Designing an antibody against the phosphodiesterase RpfG

The starting design is an antibody Fv modelled against the cyclic di-GMP phosphodiesterase response regulator RpfG, its heavy chain on hydrophobic side chains and its light chain beside a positively charged stretch.

Target: MKNDTPIALIITEDFSTKLFLRKHLDQKFHLIEKKTSDDAITIAETTNLDLVILDDRIKDAIDLCFNLKKRKRLFTTPIILITKSLKKSFKQKALKSGIFDFLYLPLKEDHLLSLLKKCEENKKSIKKVSSISFKLKNNPNK

Starting design: VH: QVQLVQSGAEVKKPGASVKVSCKAFGYTINAGVVHWVRQAPGQGLEWVGWIFPFLDMTNYAQKFQGRVTMTRDTSISTAYMELSRLRSDDTAVYYCARVDLQIGAMDIWGQGTMVTVSS VL: DIQMTQSPSSVSASVGDRVTIACRASESILSDLNWYQQRPGKAPQLLIYAASNLFSGVPSRFSGSGSGTDFTLTINSLQPEDFATYYCQQDIIFSYTFGGGTKLEIK

Structure prediction before any mutation:
């Protein structure tokens, strides 16, 4: 029996976004939901995360992405940024911070599922090139 | 065997730029993270930044933000570090090193590139 | 950033001696601590990773211990080729920081 249900961290204050993500992810992931950067960093340091979904409407979202990605244990963990922005300058800044890809508002199931497939393919591609294991010995928040 | 080979020594004037290359042999540059570490004469090791060539992601030490650029050319398995607006206190040996993502440490180091900045 | 403090800054010892070098982190780094050896005129080389794991090809007289904030590198039965500078380095965050180094001089 596999005991490693993947863990997703969801960082948003928006209620409708939380409901959408619960509906479409709850069967595939163990969900951890947080509202602030400080709480997100605390979880990232104590939990083996398989996915991060970050709402750009939270305070300092781009800085949070940068701070998460510099941590060894999240280095290859995909961060998806929820946004309504189509500006190239914003997208370039977000990508430089380590965002894997964008999920555009209004949220749609087929786009989310497509991004999840893209995340899985990327993890497989990284493992093929390098055997990565920075996981914590213990996962106290599971 | 696996090795990293760096470009040769450089002498520069203050205000100039330098670009150091780091070519990987025996492995593809995509297979790890390339870190740059410098050492001023008689001093300790100082981290400059890293590039993950597979994702073209970079991160620089705050001290070097705005002056350093790390790039790669995966077709020739080479990473680069460019440092601009050079000062005399940038005189150092610059090393590239591979971080093995399995063990998390810098397991392969280049031979070093001496960069001398003098008027 | 995470500050790494090494002590002593230098030590003189004889061949055959046991030498201990300490490294302290300003906050817990779990076991994410590496040790490097740098011989004069050469690039650093990895000795120990994850606090206590001996890197391939490193002589068994080298060992590492510690977790949290306090770490130790030990060299048993010092050899002439061990004349070098030793650095600790944290990698819990990829914004790496190194200790100041410990120069080992052989009498």
């Amino acid at each position: 029996m596999k005991n490693d249900t993947p863990i997703a961290l969801i960082i948003t204050e928006d209620f409708s976004t939380k409901l959408f993500l619960r509906k479409h992810l709850d069967q595939k992931f163990h969900l951890i939901e947080k509202k602030t950067s400080d709480d997100a960093i605390t979880i990232a340091e104590t939990t083996n995360l398989d996915l991060v979904i970050l709402d750009d409407r939270i305070k300092d979202a781009i800085d949070l992405c940068f701070n998460l990605k510099k941590r060894k244990r999240l280095f290859t963990t995909p961060i998806i940024l929820i946004t309504k922005s189509l500006k190239k300058s914003f997208k370039q800044k977000a990508l430089k911070s380590g965002i894997f890809d964008f999920l555009y508002l209004p949220l749609k199931e087929d786009h989310l599922l497509s991004l999840l497939k893209k995340c899985e393919e990327n993890k497989k591609s990284i493992k093929k090139v390098s055997s990565i294991s920075f996981k914590l010995k213990n996962n106290p928040n599971k | 065997q696996v090795q990293l080979v760096q470009s040769g020594a450089e002498v520069k004037k203050p205000g100039a730029s330098v670009k150091v290359s780091c070519k990987a042999f025996g492995y593809t540059i995509n297979a790890g993270v390339v870190h740059w570490v410098r050492q001023a004469p008689g001093q300790g090791l100082e981290w400059v930044g890293w590039i993950f060539p597979f994702l073209d992601m970079t991160n620089y030490a705050q001290k070097f933000q705005g002056r350093v650029t790390m790039t790669r050319d995966t077709s020739i398995s080479t990473a680069y570090m460019e440092l601009s607006r050079l000062r005399s206190d940038d005189t150092a040996v610059y090393y590239c090193a591979r971080v093995d993502l399995q063990i998390g440490a810098m397991d392969i180091w280049g031979q070093g590139t001496m960069v001398t900045v003098s008027s | 950033d995470i500050q790494m403090t090494q002590s002593p800054s230098s030590v003189s010892a004889s061949v055959g001696d046991r030498v201990t070098i300490a490294c302290r982190a300003s906050e817990s780094i779990l076991s994410d601590l590496n040790w490097y050896q740098q011989r004069p005129g050469k690039a650093p080389q990895l000795l120990i990773y994850a606090a206590s794991n001996l890197f391939s090809g490193v002589p068994s007289r080298f060992s590492g211990s510690g977790s949290g904030t306090d770490f130790t590198l030990t060299i048993n039965s010092l050899q002439p080729e061990d004349f070098a500078t030793y650095y600790c380095q944290q990698d819990i965050i990829f914004s790496y920081t190194f200790g100041g180094g410990t120069k080992l001089e052989i009498k």

Numbering is sequential along each chain. Heavy Val33, Trp50, Phe52 and Leu101 gather around target Phe75, while heavy Phe54 rests on a target helix at Ser125, Ile126 and Val129. Light Asp32 and Asp91 form salt bridges with target Lys72. All structures and binding effects here come from computation, not experiment. Each round alters the template, the best design so far.

Problem: In round 1, heavy Leu101 goes to Asp and heavy Gln102 to Asn. The leucine touches target Phe75; the glutamine has no steady contact. What happens?

Solution: The modelled interface deteriorates, and no reliable pose emerges. A charge beside an aromatic ring is a plausible cause, though neither substitution is tested alone.

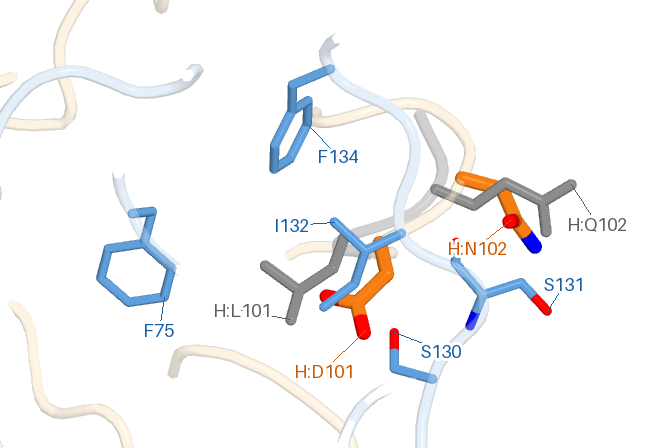
Heavy Leu101 to Asp and Gln102 to Asn, overlaid on the template's pose, with old side chains gray, new ones orange and target residues, including Phe75 and Phe134, blue. Each close-up shows one of several predicted models, with close polar atoms joined by dashes; the text follows the consensus of the predictions, so the two can differ.

Problem: Light Ile92 and Phe94 make backbone hydrogen bonds to target Lys72 and Lys70 respectively, and Phe94 lies against target Lys72 and Phe75. What if both become Leu?

Solution: The modelled interface improves, giving a new template. Both bonds persist and Leu94 adds packing with target Lys70 and Arg71, while heavy Asn59 leaves target Phe66. Leucine may fit this loop better, but the credit belongs to the pair.

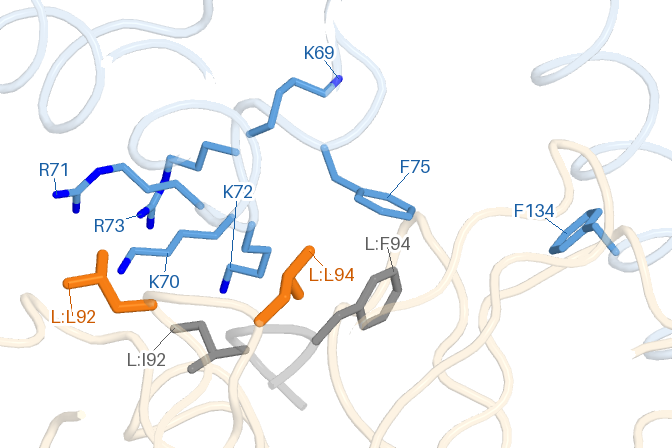
Light Ile92 to Leu and Phe94 to Leu, with target Lys70, Arg71, Lys72 and Phe75.

Problem: Light Asp91 pairs with target Lys72, and light Leu94 contacts target Lys70, Arg71, Lys72 and Phe75. How do Asp91 to Ala and Leu94 to Trp fare?

Solution: They are expected to reduce affinity greatly, and the antibody cannot be placed confidently. Alanine cannot form the salt bridge, and tryptophan may crowd the loop.

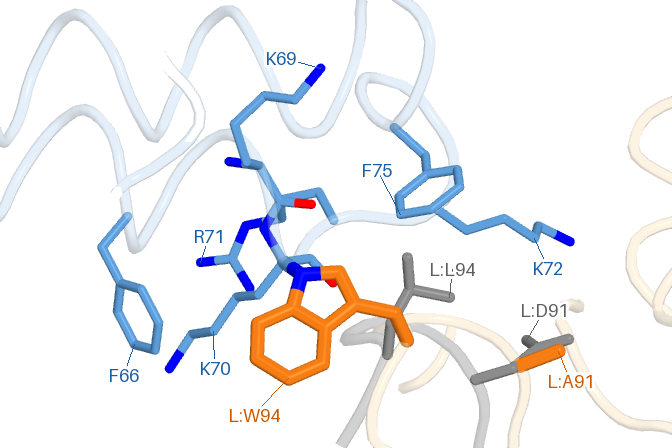
Light Asp91 to Ala and Leu94 to Trp, with target Lys70, Lys72 and Phe75.

Problem: Light Asp32 forms salt bridges with target Lys72 and Arg73. What does Asp32 to Asn do?

Solution: The modelled interface deteriorates. Asn32 offers only a hydrogen bond to Lys72. The pose shifts, with heavy Gln102 reaching target Phe134 and light Leu94 losing target Arg71. Since asparagine resembles aspartate in shape, the charge probably matters.

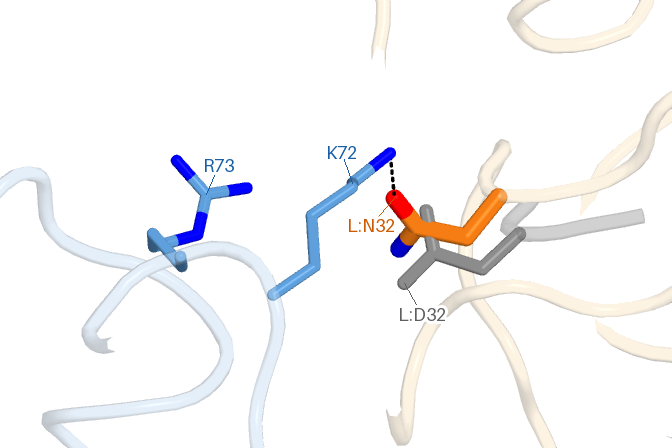
Light Asp32 to Asn, with target Lys72 and Arg73.

Problem: Heavy Val33 touches target Phe75, while heavy Asp56 has no steady partner. What follows from Val33 to Leu and Asp56 to Gly?

Solution: The pair is expected to enhance affinity and joins the template. Leu33 still meets Phe75, Gly56 makes no steady contact, and light Leu94 loses its packing with target Lys70 and Arg71. The larger leucine may fill space better, but the contacts do not explain the gain.

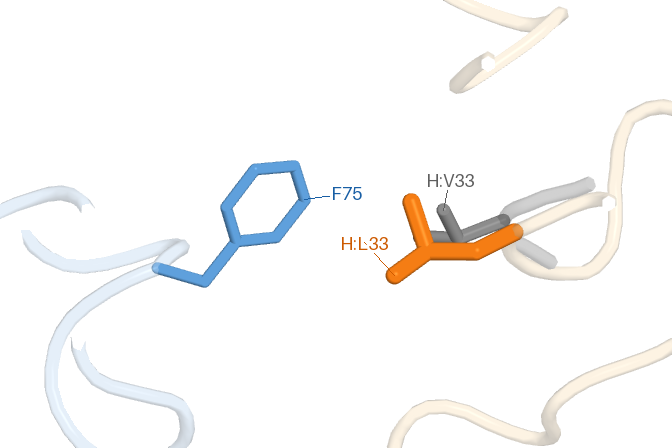
Heavy Val33 to Leu, with target Phe75.

Problem: Heavy Tyr27 grazes target Ser133, and light Asp91 pairs with target Lys72. What about Tyr27 to Gln with Asp91 to Trp?

Solution: The modelled interface deteriorates sharply, leaving no dependable pose. Trading the lysine's charge partner for a bulky ring is the likelier cause.

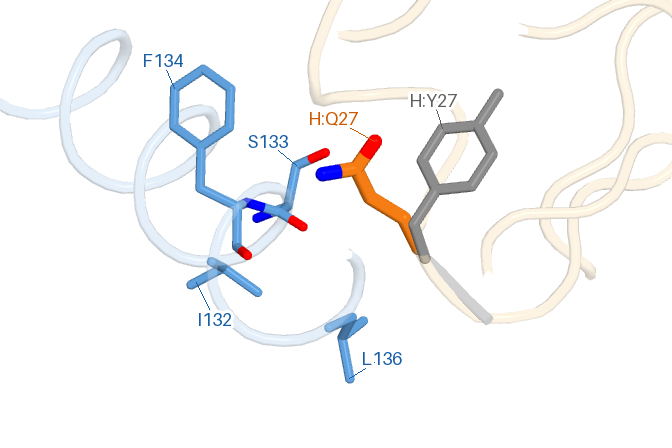
Heavy Tyr27 to Gln, overlaid on the template's pose, with target Ser133 and Phe134.

Problem: Round 7 takes heavy Phe52, against target Phe75, to Asn, and light Asp91, bridged to target Lys72, to Gln. How do the amides perform?

Solution: They are expected to reduce affinity severely, and the pose is uncertain. Lost aromatic packing, lost charge or both could be responsible.

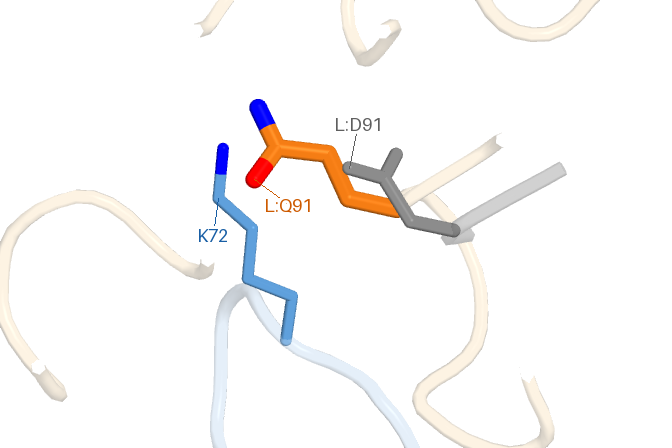
Light Asp91 to Gln, with target Lys72.

Problem: Heavy Ala31 brushes target Val129 and Ser133, and light Leu92 shares a backbone hydrogen bond with target Lys72. What do Ala31 to Ser and Leu92 to Tyr bring?

Solution: The modelled interface deteriorates greatly, with no trustworthy placement. Tyrosine may be too large here, although this round cannot separate the substitutions.

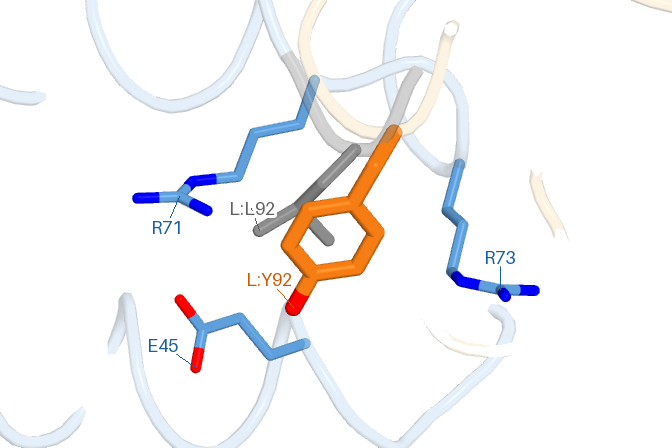
Light Leu92 to Tyr, with target Glu45, Arg71 and Arg73.

Problem: Heavy Gln102 now rests on target Phe134, and light Leu94 on target Lys72 and Phe75. What comes of Gln102 to Lys and Leu94 to Tyr?

Solution: Together they are expected to reduce affinity. Tyr94 keeps the leucine's contacts, but Lys102 only skims target Ser130, and heavy Phe54 loses target Ser125. The lost packing may contribute, as may added positive charge facing a lysine-rich target.

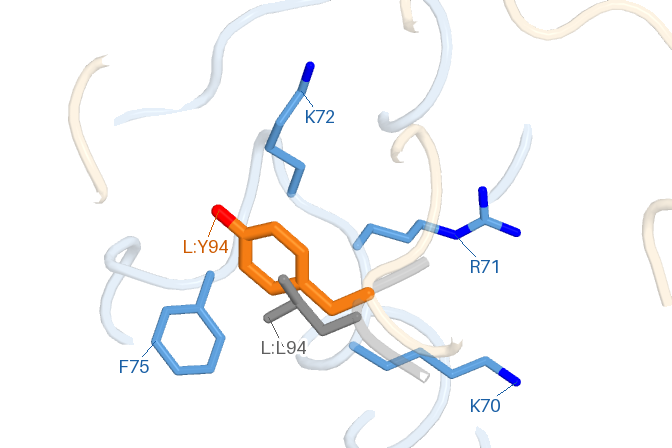
Light Leu94 to Tyr, with target Lys70, Lys72 and Phe75.

Problem: Heavy Met57 just reaches target Phe75. What is the effect of Met57 to Trp?

Solution: The modelled interface holds about level, and the template stays. Tryptophan makes fuller contact with Phe75, but that ring may already be well enough covered.

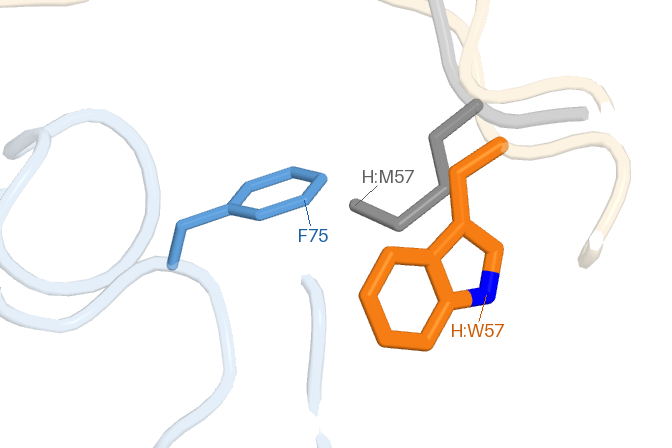
Heavy Met57 to Trp, with target Phe75.

Problem: Heavy Gly104 lightly touches target Lys72, whose backbone bonds to light Leu92. How do Gly104 to Asp and Leu92 to Ile turn out?

Solution: The modelled interface deteriorates steeply and lacks a convincing pose. The starting design accommodates Ile92, so suspicion falls on Asp104, where there may be no room for a side chain.

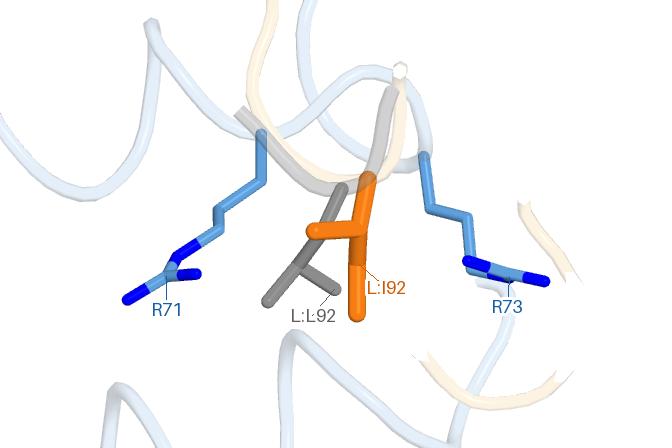
Light Leu92 to Ile, with target Arg71 and Arg73.

Problem: Light Asp91 both packs against target Lys72 and pairs with its charge. What does Asp91 to Glu do alone?

Solution: It is expected to reduce affinity greatly, and no reliable pose is found. The charge is unchanged, which suggests that the salt bridge depends on aspartate's shorter reach.

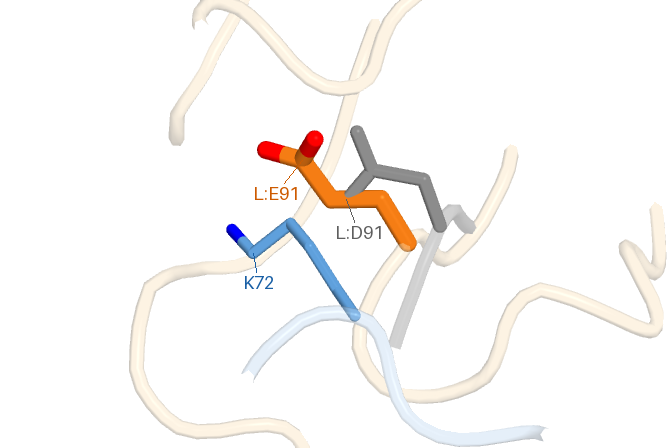
Light Asp91 to Glu, with target Lys72.

Problem: Heavy Gly26 skims target Leu136 and Lys137, while light Leu94 lies against target Lys72 and Phe75. What about Gly26 to Arg with Leu94 to Ile?

Solution: Here the modelled interface deteriorates. The pose moves, Arg26 finds no steady partner, and Ile94 adds packing with target Lys70. Charge repulsion or isoleucine's different branching could be at fault; the contacts do not settle it.

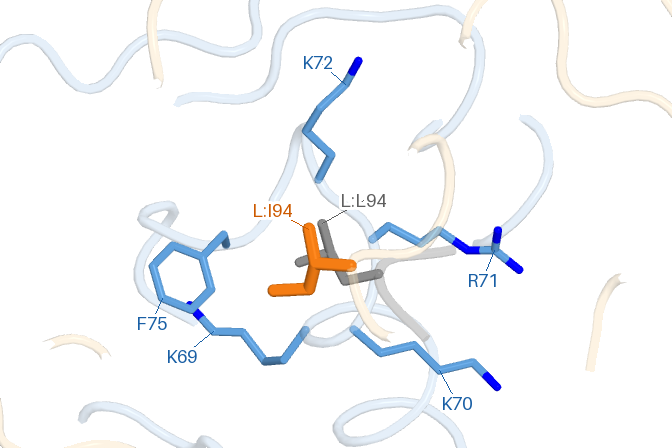
Light Leu94 to Ile, with target Lys70, Lys72 and Phe75.

Problem: Heavy Ile103 has no steady contact with the target. What follows from Ile103 to Glu?

Solution: The modelled interface improves, and this becomes the template. The pose shifts and Glu103 just reaches target Lys72. No salt bridge appears, so longer-range attraction to the basic loop is a possible explanation.

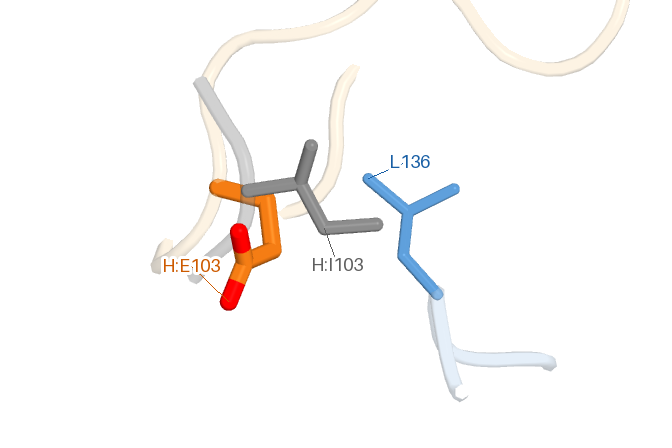
Heavy Ile103 to Glu, with target Leu136.

Problem: Light Asp32 pairs with target Lys72 and Arg73, and light framework Tyr49 meets target Leu136. How do Asp32 to Leu and Tyr49 to Val fare?

Solution: They are expected to reduce affinity sharply. Leu32 loses both salt bridges. In a shifted pose, Val49 keeps Leu136 and joins light Leu46 on target Phe134, heavy Val2 meets target Ile132, and the heavy Gly104 backbone bonds to Lys72. These additions apparently cannot replace the charge pairs.

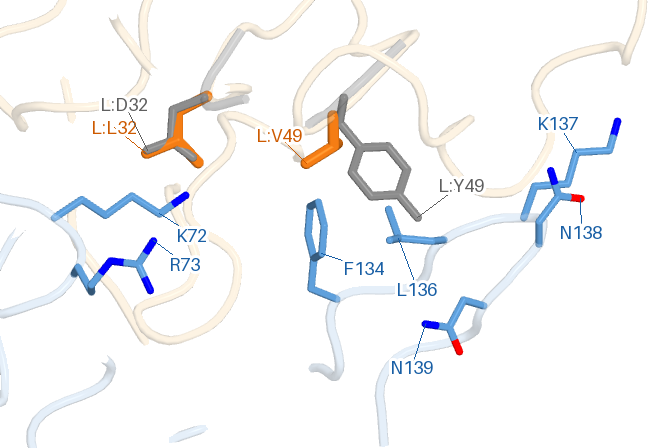
Light Asp32 to Leu and Tyr49 to Val, with target Lys72, Arg73, Phe134 and Leu136.

Problem: Heavy Ala31 now sits against target Ser133. What does Ala31 to Ser do by itself?

Solution: Predicted affinity is essentially unchanged, so the template keeps alanine. Serine grazes target Val129, Ser130 and Ser133. This tolerance points to light Tyr92 as the trouble in round 8, although the template has since changed.

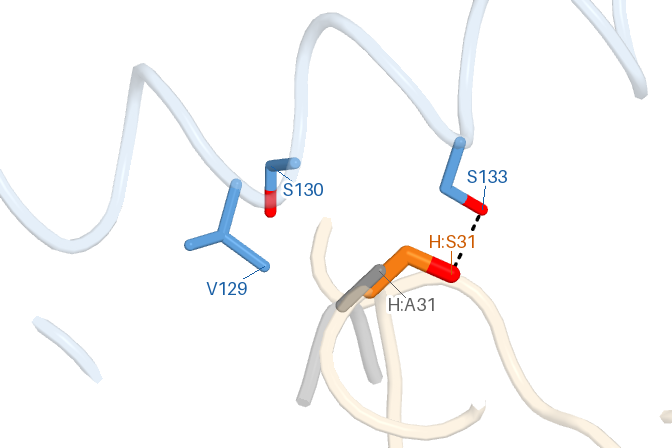
Heavy Ala31 to Ser, with target Val129, Ser130 and Ser133.

The best design comes from round 14 and carries heavy Val33 to Leu, Asp56 to Gly and Ile103 to Glu, with light Ile92 to Leu and Phe94 to Leu. Its modelled interface improves greatly on the start, though it is predicted with only moderate confidence.

Final design: VH: QVQLVQSGAEVKKPGASVKVSCKAFGYTINAGLVHWVRQAPGQGLEWVGWIFPFLGMTNYAQKFQGRVTMTRDTSISTAYMELSRLRSDDTAVYYCARVDLQEGAMDIWGQGTMVTVSS VL: DIQMTQSPSSVSASVGDRVTIACRASESILSDLNWYQQRPGKAPQLLIYAASNLFSGVPSRFSGSGSGTDFTLTINSLQPEDFATYYCQQDLILSYTFGGGTKLEIK

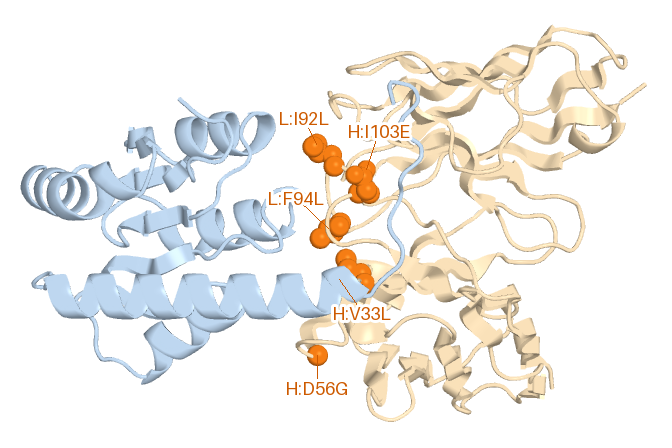
The final complex, with the target pale blue, the antibody pale orange and substituted side chains as orange spheres.

Above all, the predictions favor aspartates at light 32 and 91, the first facing target Lys72 and Arg73 and the second Lys72. Even Asn at 32 or Glu at 91 is disfavored. Light 92 and 94 supply backbone hydrogen bonds and do best as a pair of leucines, while heavy 103 prefers glutamate to isoleucine.

They also favor a hydrophobic surround for target Phe75, built from heavy Leu33, Trp50, Phe52, Met57 and Leu101. Heavy Phe54 covers the target helix, and light Tyr49 and Phe55 meet target Leu136. On the weaker evidence of paired substitutions, the predictions discourage polar residues at heavy 52 and 101, positive charges at heavy 26 and 102, aspartate at heavy 104, and large rings at light 91, 92 and 94.